# Varying a minibinder against cytidine deaminase

Cytidine deaminase is the enzyme that converts cytidine to uridine. The site considered here was a helix near its N-terminus and the strands beside it, a surface with both charged and hydrophobic side chains.

Target sequence: MAQNIISKEVQAELFEKALSARDGSYSPYSKFRVGAALLTEDGIFYQGANIENASYGAAICAERTAYVKAVSEGHKKFKALAVSTDQDDFVSPCGICRQFISEFGPASLPVYLLNTKAEYQALTLGELLPHSFALEQGQKYLIEKLQDNKDRM

Starting binder, 65 residues: SILNFLRRTIDYAIRRGFSEEAIRLLRRILREFEESARREGEDSPKSLDIARRFLLIFQVLAEDQ

The two are predicted to dock like this:
């Protein structure tokens, strides 16, 4: 059981804010909108959306946009994060976003992934970390992706 | 119509005793739908996206009622 249980009303507000945050996306290159809503320990919501750039190193994901806003305003402790996309499938935060988020934790932080089918998946930050940045896990993940592409043909 | 369905869903939520905070949230999303439907029609991509948002939010609020 997660340590920081939020009420249904707070969870619903978090989801609504993540879904509506997609409207702030600047994604002319991929046409792929992402929205995020971040809840601080003090009960304040911050929304973010992905901001693409022709130079990929200059792009910023929705999750980081929300975090940058909150942290630059003095918030360092967080209760929950929700991420929404325009995809039917659940989309996990990218590796850079996972690493950025992990700086603030906690590992028990609930992360909700929303899809376009009115469904959600709940994970913790700790569950997300092993898939992004362990060298061995990264190699395994890459091998699985290469195998999947060959099997499609 | 979609609008009538959303309005009836809020009426149902009130009868089932959803909190004032929950009802305010649902009404806020309904107002956004009304504006989008007025501008672009109920069946527009934007209006349908707002309706799907309403549905997810209602489902979250209805869990363990």
């Amino acid at each position: 059981m997660a340590q920081n249980i939020i009420s249904k009303e707070v969870q619903a507000e978090l989801f609504e804010k993540a879904l509506s945050a997609r409207d702030g996306s600047y994604s002319p290159y991929s046409k792929f909108r992402v929205g995020a809503a971040l809840l601080t320990e003090d009960g304040i919501f911050y929304q973010g959306a992905n901001i693409e750039n022709a130079s990929y190193g200059a792009a910023i994901c929705a999750e980081r946009t929300a975090y940058v806003k909150a942290v630059s305003e003095g918030h360092k402790k967080f209760k929950a994060l929700a991420v929404s996309t325009d995809q039917d499938d659940f989309v996990s935060p990218c590796g850079i976003c996972r690493q950025f988020i992990s700086e603030f934790g906690p590992a028990s932080l609930p992360v909700y992934l929303l899809n376009t089918k009115a469904e959600y998946q709940a994970l913790t930050l700790g569950e997300l970390l092993p898939h992004s940045f362990a060298l061995e896990q990264g190699q395994k993940y890459l091998i699985e992706k290469l195998q999947d592409n060959k099997d499609r043909m | 119509s979609i609008l009538n369905f959303l309005r009836r869903t809020i009426d149902y939520a009130i009868r089932r005793g959803f909190s004032e905070e929950a009802i305010r949230l649902l009404r806020r999303i309904l107002r956004e739908f009304e504006e989008s439907a007025r501008r672009e029609g109920e069946d527009s991509p934007k209006s349908l996206d707002i309706a799907r948002r309403f549905l997810l939010i209602f489902q979250v609020l209805a869990e363990d009622q």

The binder met the site mainly through its second and third helices. Each mutant was compared with the parent sequence, meaning the best design up to that point. All structures and effects on binding were computed, not measured.

## K46R

The K46R swap seemed to help predicted binding. Lys46, in the binder's third helix, had no stable partner, whereas arginine formed a salt bridge with target Asp23. Its longer reach and broader charged group probably made that pairing easier. This mutant became the parent sequence.

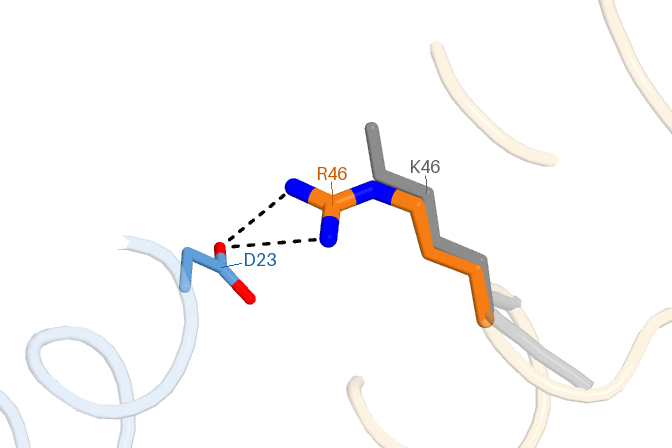
K46R near target Asp23, with the old side chain in gray, the new one in orange and the target residue in blue. These views use one predicted model apiece and draw its polar contacts as dashes; the text goes by what most predictions agree on, which may be fewer bonds.

## R16K

Modelled binding by the R16K mutant resembled that of the parent sequence. Neither side chain at this first-helix position engaged the target, and the positive charge was preserved. The swap was not kept.

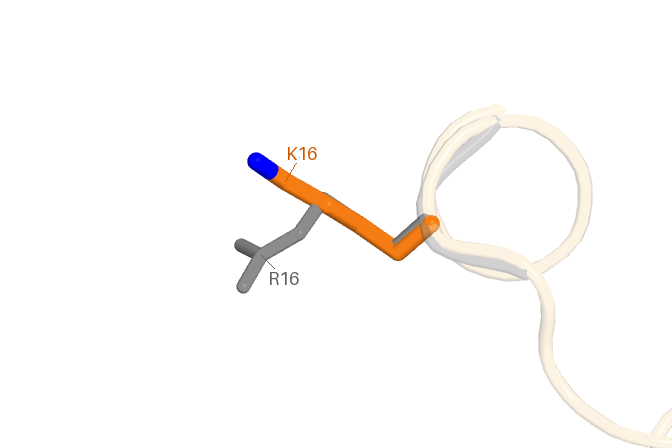
R16K, with no target residue near enough to draw.

## L56F

The L56F swap improved computed binding. Leu56, in the binder's third helix, already lay against target Phe15, Leu114, Ala118 and Glu119. Phenylalanine kept those neighbors and added Leu19 and Tyr120, suggesting that its ring better filled the space between the target's helix and strands. Nearby, binder Gln59 gained a hydrogen bond to the backbone of target Ala118, while binder Val60 lost touch with Tyr120. L56F was carried forward.

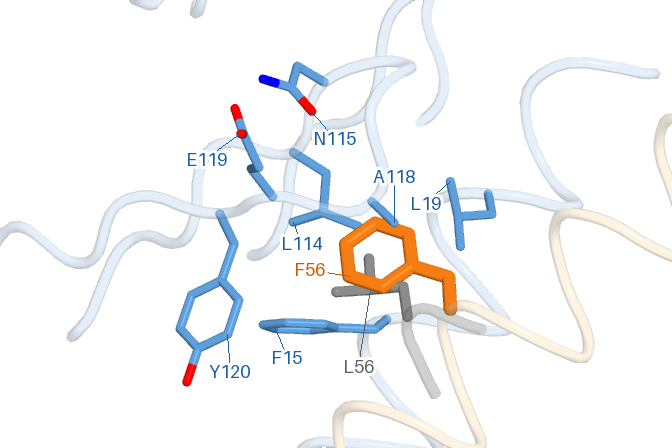
L56F among target Phe15, Leu19, Leu114, Ala118, Glu119 and Tyr120.

## A22Y

With A22Y, predicted binding deteriorated. Ala22, in the binder's second helix, had only grazed target Glu9. Tyrosine rested against both Lys8 and Glu9, and binder Glu63 and Asp64 made new contacts with Lys8. However, binder Ser19 lost its hydrogen bond to Glu9, and binder Leu61 lost its packing there. The bulky ring may have crowded out these neighbors, and the parent sequence stood.

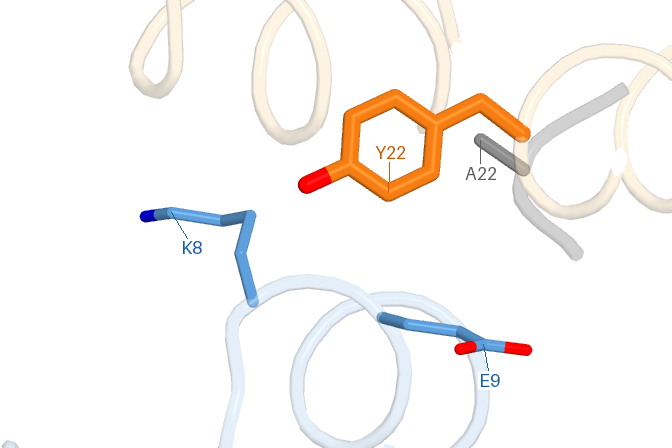
A22Y beside target Lys8 and Glu9.

## R28Y and D49Q

The mutant combining R28Y and D49Q looked like a weaker binder in the prediction and was dropped. Arg28, in the binder's second helix, had formed salt bridges with target Glu13 and Glu16, and Asp49, in its third, with target Arg22 and Arg33. The neutral replacements hardly reached the target. Lost charge pairing was a likely cause, though the cost could not be divided between the swaps.

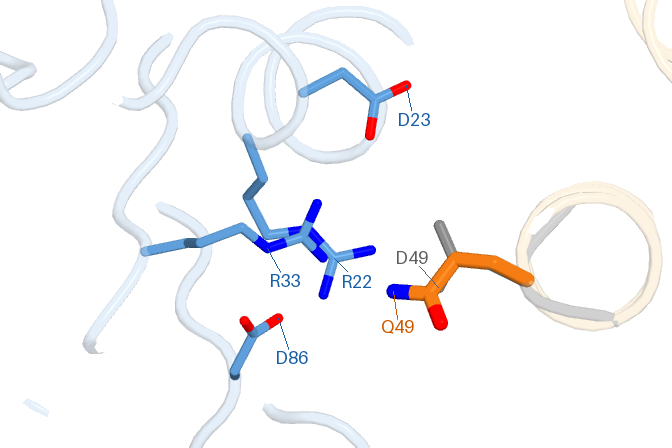
D49Q with target Arg22, Asp23, Arg33 and Asp86.

## I29K

With I29K, the binder was predicted to hold the target far less tightly. Ile29, in the binder's second helix, had leaned on target Glu16. Lysine kept that contact and even added a salt bridge, but binder Leu25 and Arg53 both stopped packing against Glu16. Putting a charge in this snug spot plausibly cost more than the bridge repaid. Isoleucine stayed.

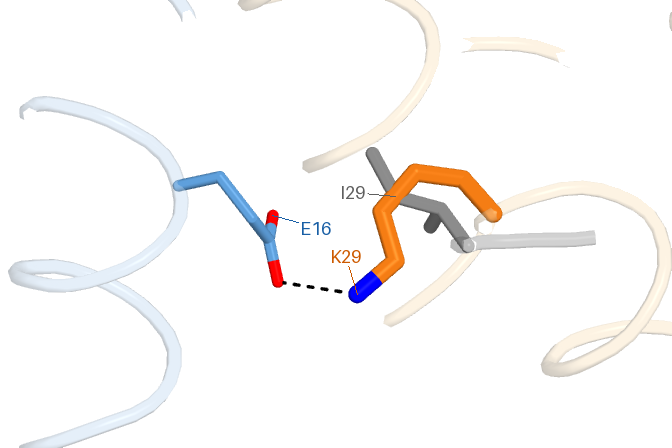
I29K next to target Glu16.

## T9I and D43G

Together, T9I and D43G seemed not to matter for modelled binding. Binder position 9 sat in the first helix and position 43 in a loop, and neither had a lasting contact with the target before or after. Neither swap was retained.

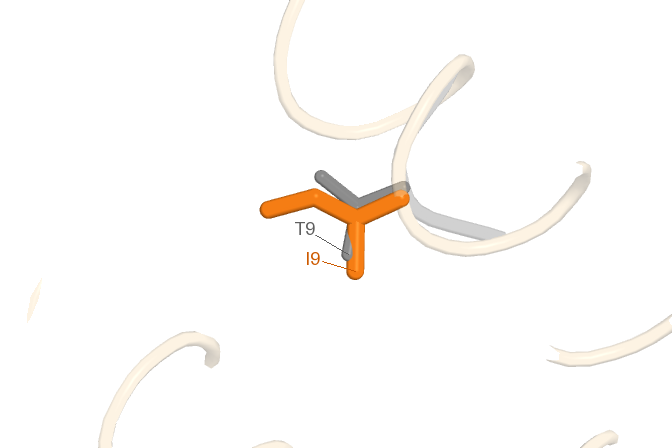
T9I, with no target residue in drawing range.

## F56E

Predicted binding by the F56E mutant trailed far behind that of the parent sequence. The binder could no longer be placed reliably on the target, so there were no new contacts to interpret. A carboxylate was presumably a poor substitute for a ring among target Phe15, Leu19 and Leu114, especially with acidic Glu119 nearby. The swap was discarded.

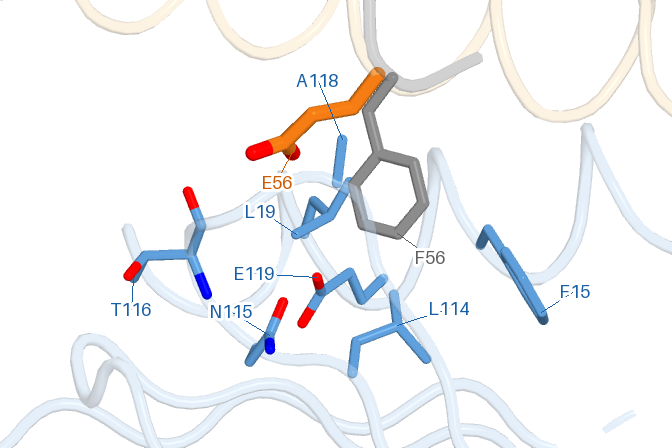
F56E with target Phe15, Leu19, Leu114, Ala118 and Glu119.

## I57V

The I57V swap was neutral for computed binding. Ile57, in the binder's third helix, touched target Ala12, Phe15 and Glu16, while the shorter valine kept only Glu16. The contacts did not explain why that loss was tolerated. The parent sequence was unchanged.

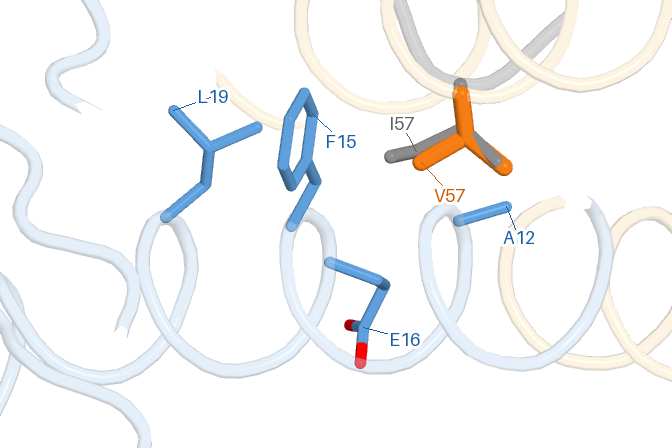
I57V facing target Ala12, Phe15, Glu16 and Leu19.

## R53D

Predicted binding fell sharply with R53D. Arg53, in the binder's third helix, had stretched across target Glu16, Leu19 and Ser20 and formed a salt bridge with Glu16. Aspartate kept only Leu19 of these and paired with target Arg22, which lost its bridge to binder Asp49. The short acid apparently gave up both reach and a matching charge, only to take a neighbor's partner. Arginine stayed.

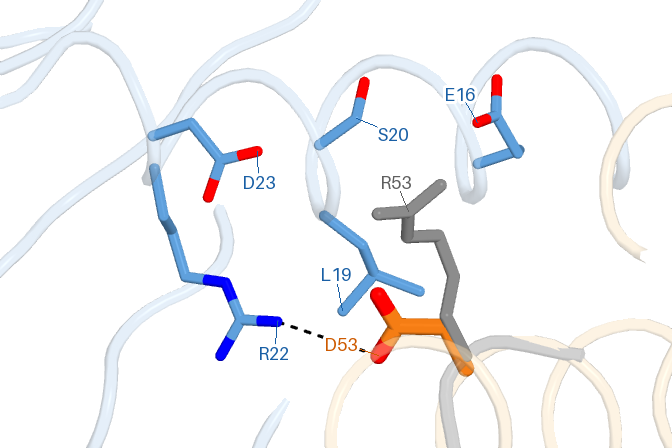
R53D with target Glu16, Leu19, Ser20, Arg22 and Asp23.

## Q59K and Q65H

The mutant carrying Q59K and Q65H was modelled as a better binder than the parent sequence. Lys59, in the binder's third helix, kept glutamine's hydrogen bond to the backbone of target Ala118, and the binder's terminal residue 65 had no stable contact in either form.

The differences appeared at target Lys8, where binder Glu63 traded a backbone hydrogen bond for a salt bridge and binder Asp64 came into contact. That rearrangement may have supplied the gain, but neither swap could be credited alone. Both joined the parent sequence.

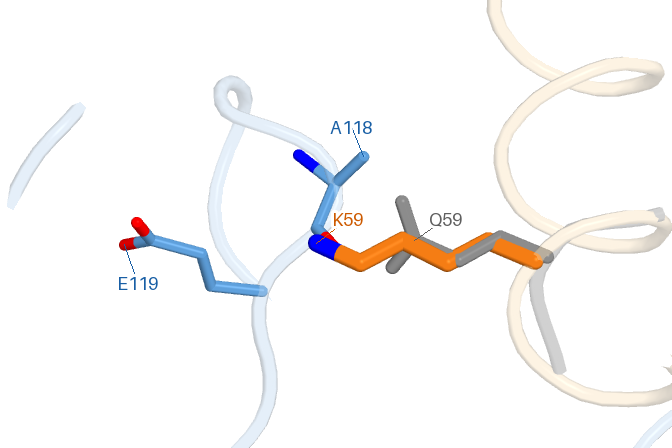
Q59K beside target Ala118 and Glu119.

## F56M

With F56M, the binder appeared to bind less tightly in the prediction. Methionine retained most of the ring's neighbors but lost target Leu114. A flexible chain probably filled this hydrophobic space less well than a broad, rigid ring, and the swap was set aside.

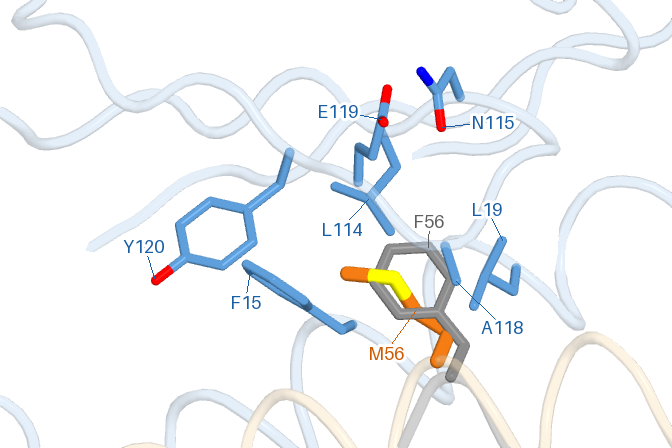
F56M among target Phe15, Leu19, Leu114, Ala118, Glu119 and Tyr120.

## R53T and V60L

Pairing R53T with V60L seemed to hurt predicted binding. In the binder's third helix, Thr53 still touched target Glu16 and Leu19 but lost Ser20 and the salt bridge to Glu16. Binder Leu60 added target Lys8 and Tyr120 to valine's contacts with Gln11, Ala12 and Phe15.

Elsewhere, binder Asp49 lost its bridge to target Arg22, and binder Glu63 no longer packed against target Tyr120. A cost from removing arginine would fit the R53D result, but the effect of V60L alone remained unknown. Neither swap was kept.

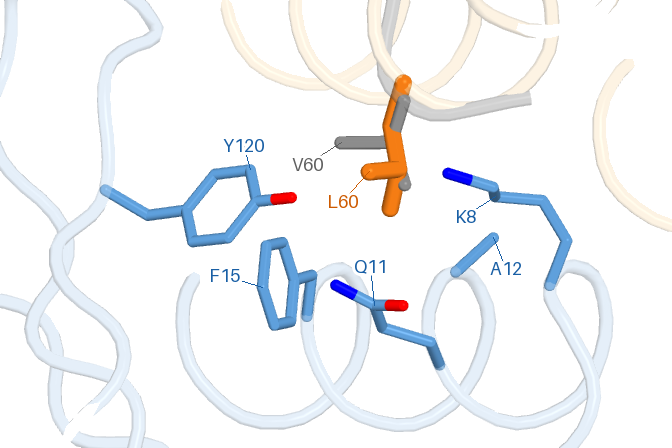
V60L with target Lys8, Gln11, Ala12, Phe15 and Tyr120.

## F56D

Computed binding by the F56D mutant fell far short of the parent sequence's. As with glutamate, no dependable bound arrangement emerged. Aspartate likely left the hydrophobic space underfilled while bringing a charge that was costly to take out of water. Phenylalanine remained.

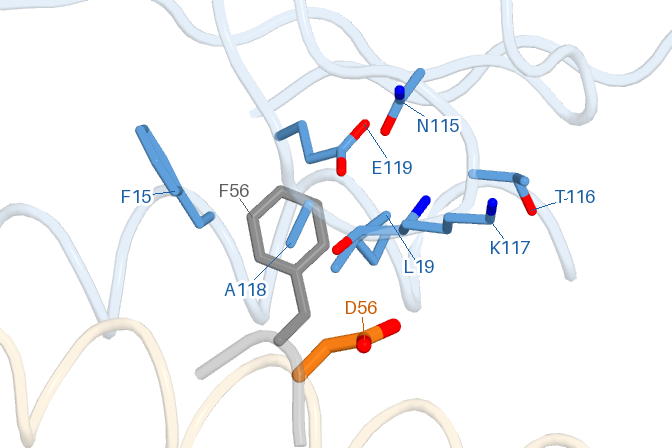
F56D with target Phe15, Leu19, Asn115, Ala118 and Glu119.

## D49Y

The D49Y swap weakened modelled binding and was not kept. Binder Asp49 had paired with target Arg22, despite sitting near the like charge of target Asp23. Tyrosine replaced these interactions with a hydrogen bond to the backbone of target Leu19. The salt bridge appeared to be worth more, consistent with the earlier mutant containing D49Q.

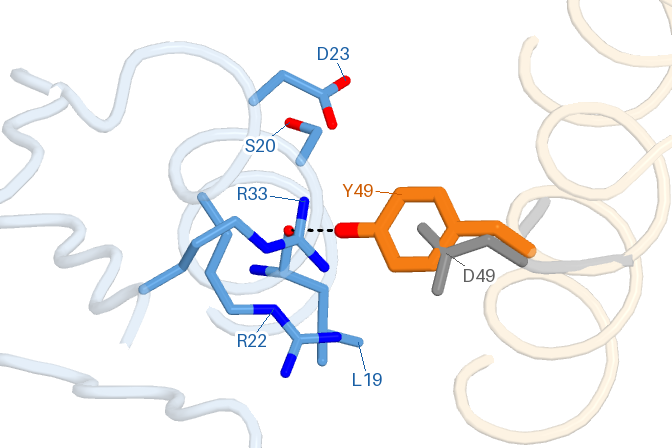
D49Y near target Leu19, Ser20, Arg22, Asp23 and Arg33.

## E21D

Predicted binding held steady with E21D. Glu21, in the binder's second helix, rested against target Glu9, bringing two negative charges close together. Aspartate kept the contact without that close approach, which suggested the repulsion had cost little. The parent sequence kept its glutamate.

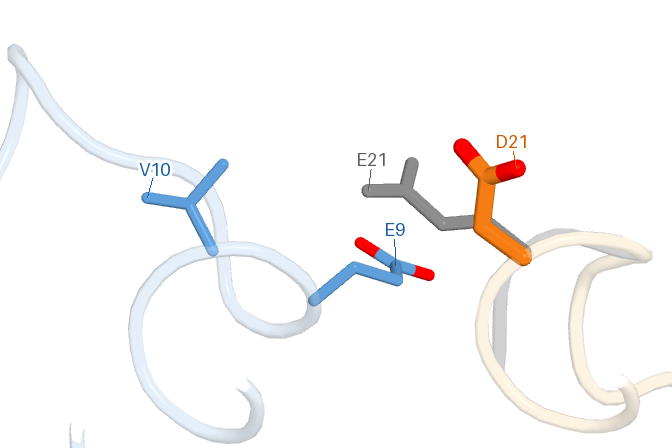
E21D beside target Glu9 and Val10.

## E63W

The E63W mutant came out as a poorer predicted binder. Glu63, late in the binder's third helix, had formed a salt bridge with target Lys8 and both hydrogen-bonded to and packed against target Tyr120. Tryptophan found no lasting contact. Binder Leu61 gained a backbone hydrogen bond to Lys8, while binder Val60 lost target Gln11. Bulk apparently could not replace well-placed polar contacts, and the swap was dropped.

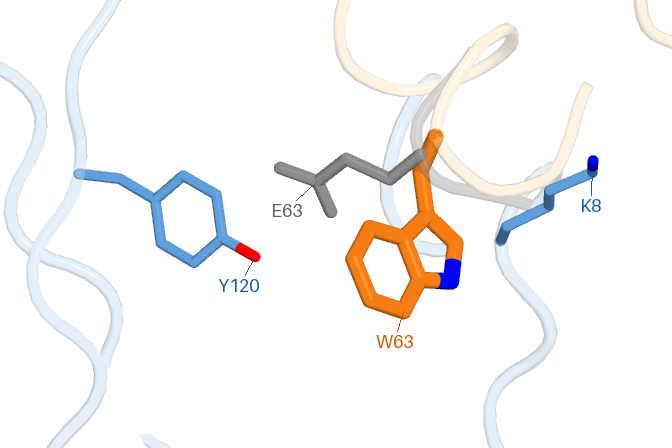
E63W with target Lys8 and Tyr120.

## F56I

With F56I, the binder was expected to bind much less tightly. Isoleucine reached only target Leu19 and Ala118, giving up Phe15, Leu114, Glu119 and Tyr120. It was still hydrophobic, so shape was the likely problem: a side chain that branches next to the backbone cannot extend as far as the ring. The parent sequence stood.

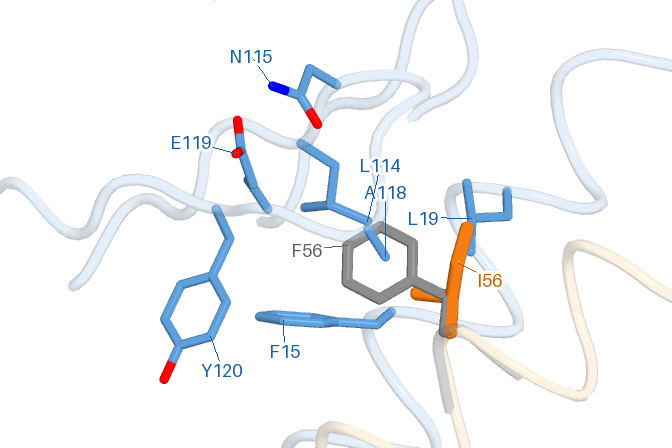
F56I among target Phe15, Leu19, Leu114, Ala118, Glu119 and Tyr120.

## E21R and F56M

Combining E21R and F56M seemed to reduce computed binding. Binder Arg21 stayed against target Glu9 and added a salt bridge to target Glu13, and this time binder Met56 touched all the ring's neighbors, including target Leu114. Binder Leu55 and Glu63 also gained packing against target Ala118 and Lys8, respectively.

These contacts did not account for the decline. It matched the result for F56M alone, hinting that methionine's drawback went beyond one lost contact. E21R was not tested separately, and neither swap was kept.

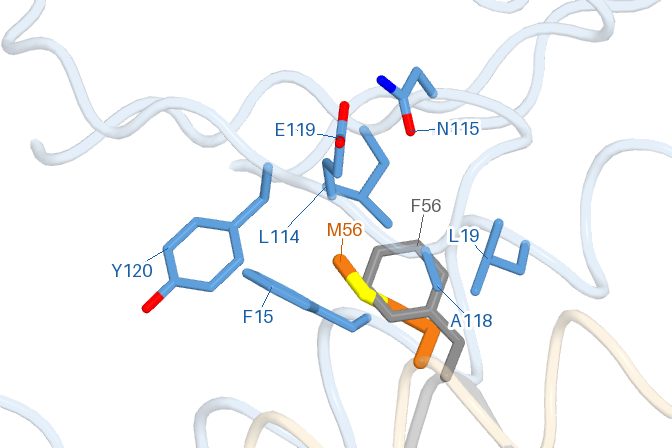
F56M, made alongside E21R, with target Phe15, Leu19, Leu114, Ala118, Glu119 and Tyr120.

## The resulting design

The best design carried K46R, L56F, Q59K and Q65H. It was predicted to bind far better than the starting binder, and its interface was modelled with confidence.

Final sequence: SILNFLRRTIDYAIRRGFSEEAIRLLRRILREFEESARREGEDSPRSLDIARRFLFIFKVLAEDH

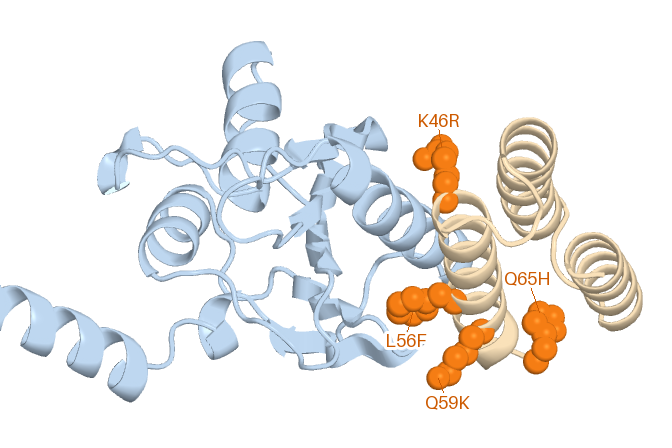
The final complex, with the target in pale blue, the binder in pale orange and side chains that differ from the start as orange spheres.

## What this target wants from a binder

The predictions favored a hydrophobic center on the binder's third helix, with phenylalanine at position 56 lying between target Phe15 and Leu19 and the adjoining strands. Leucine and methionine did less well there, and isoleucine and the acids far worse. Binder Ile57, Val60 and Leu61 continued the packing along the target helix, with valine tolerated at 57.

Around that center, they favored charges matched to the target: arginine at binder position 46 for Asp23, aspartate at 49 for Arg22, arginine at 53 for Glu16, and glutamate at 63 for Lys8, with a hydrogen bond to Tyr120. Binder Arg28 also paired with target acids, although it was never changed alone, and binder Lys59 and His65 were supported only as a pair. The swaps tried at binder positions 9, 16 and 43, like E21D, made little difference.

The predictions argued against tyrosine at binder positions 22 and 49, tryptophan at 63, aspartate at 53 and lysine in place of hydrophobic Ile29. Most of those swaps created a new contact while disturbing existing ones, so the favored binder was one that added contacts while keeping its central packing and surrounding salt bridges largely intact.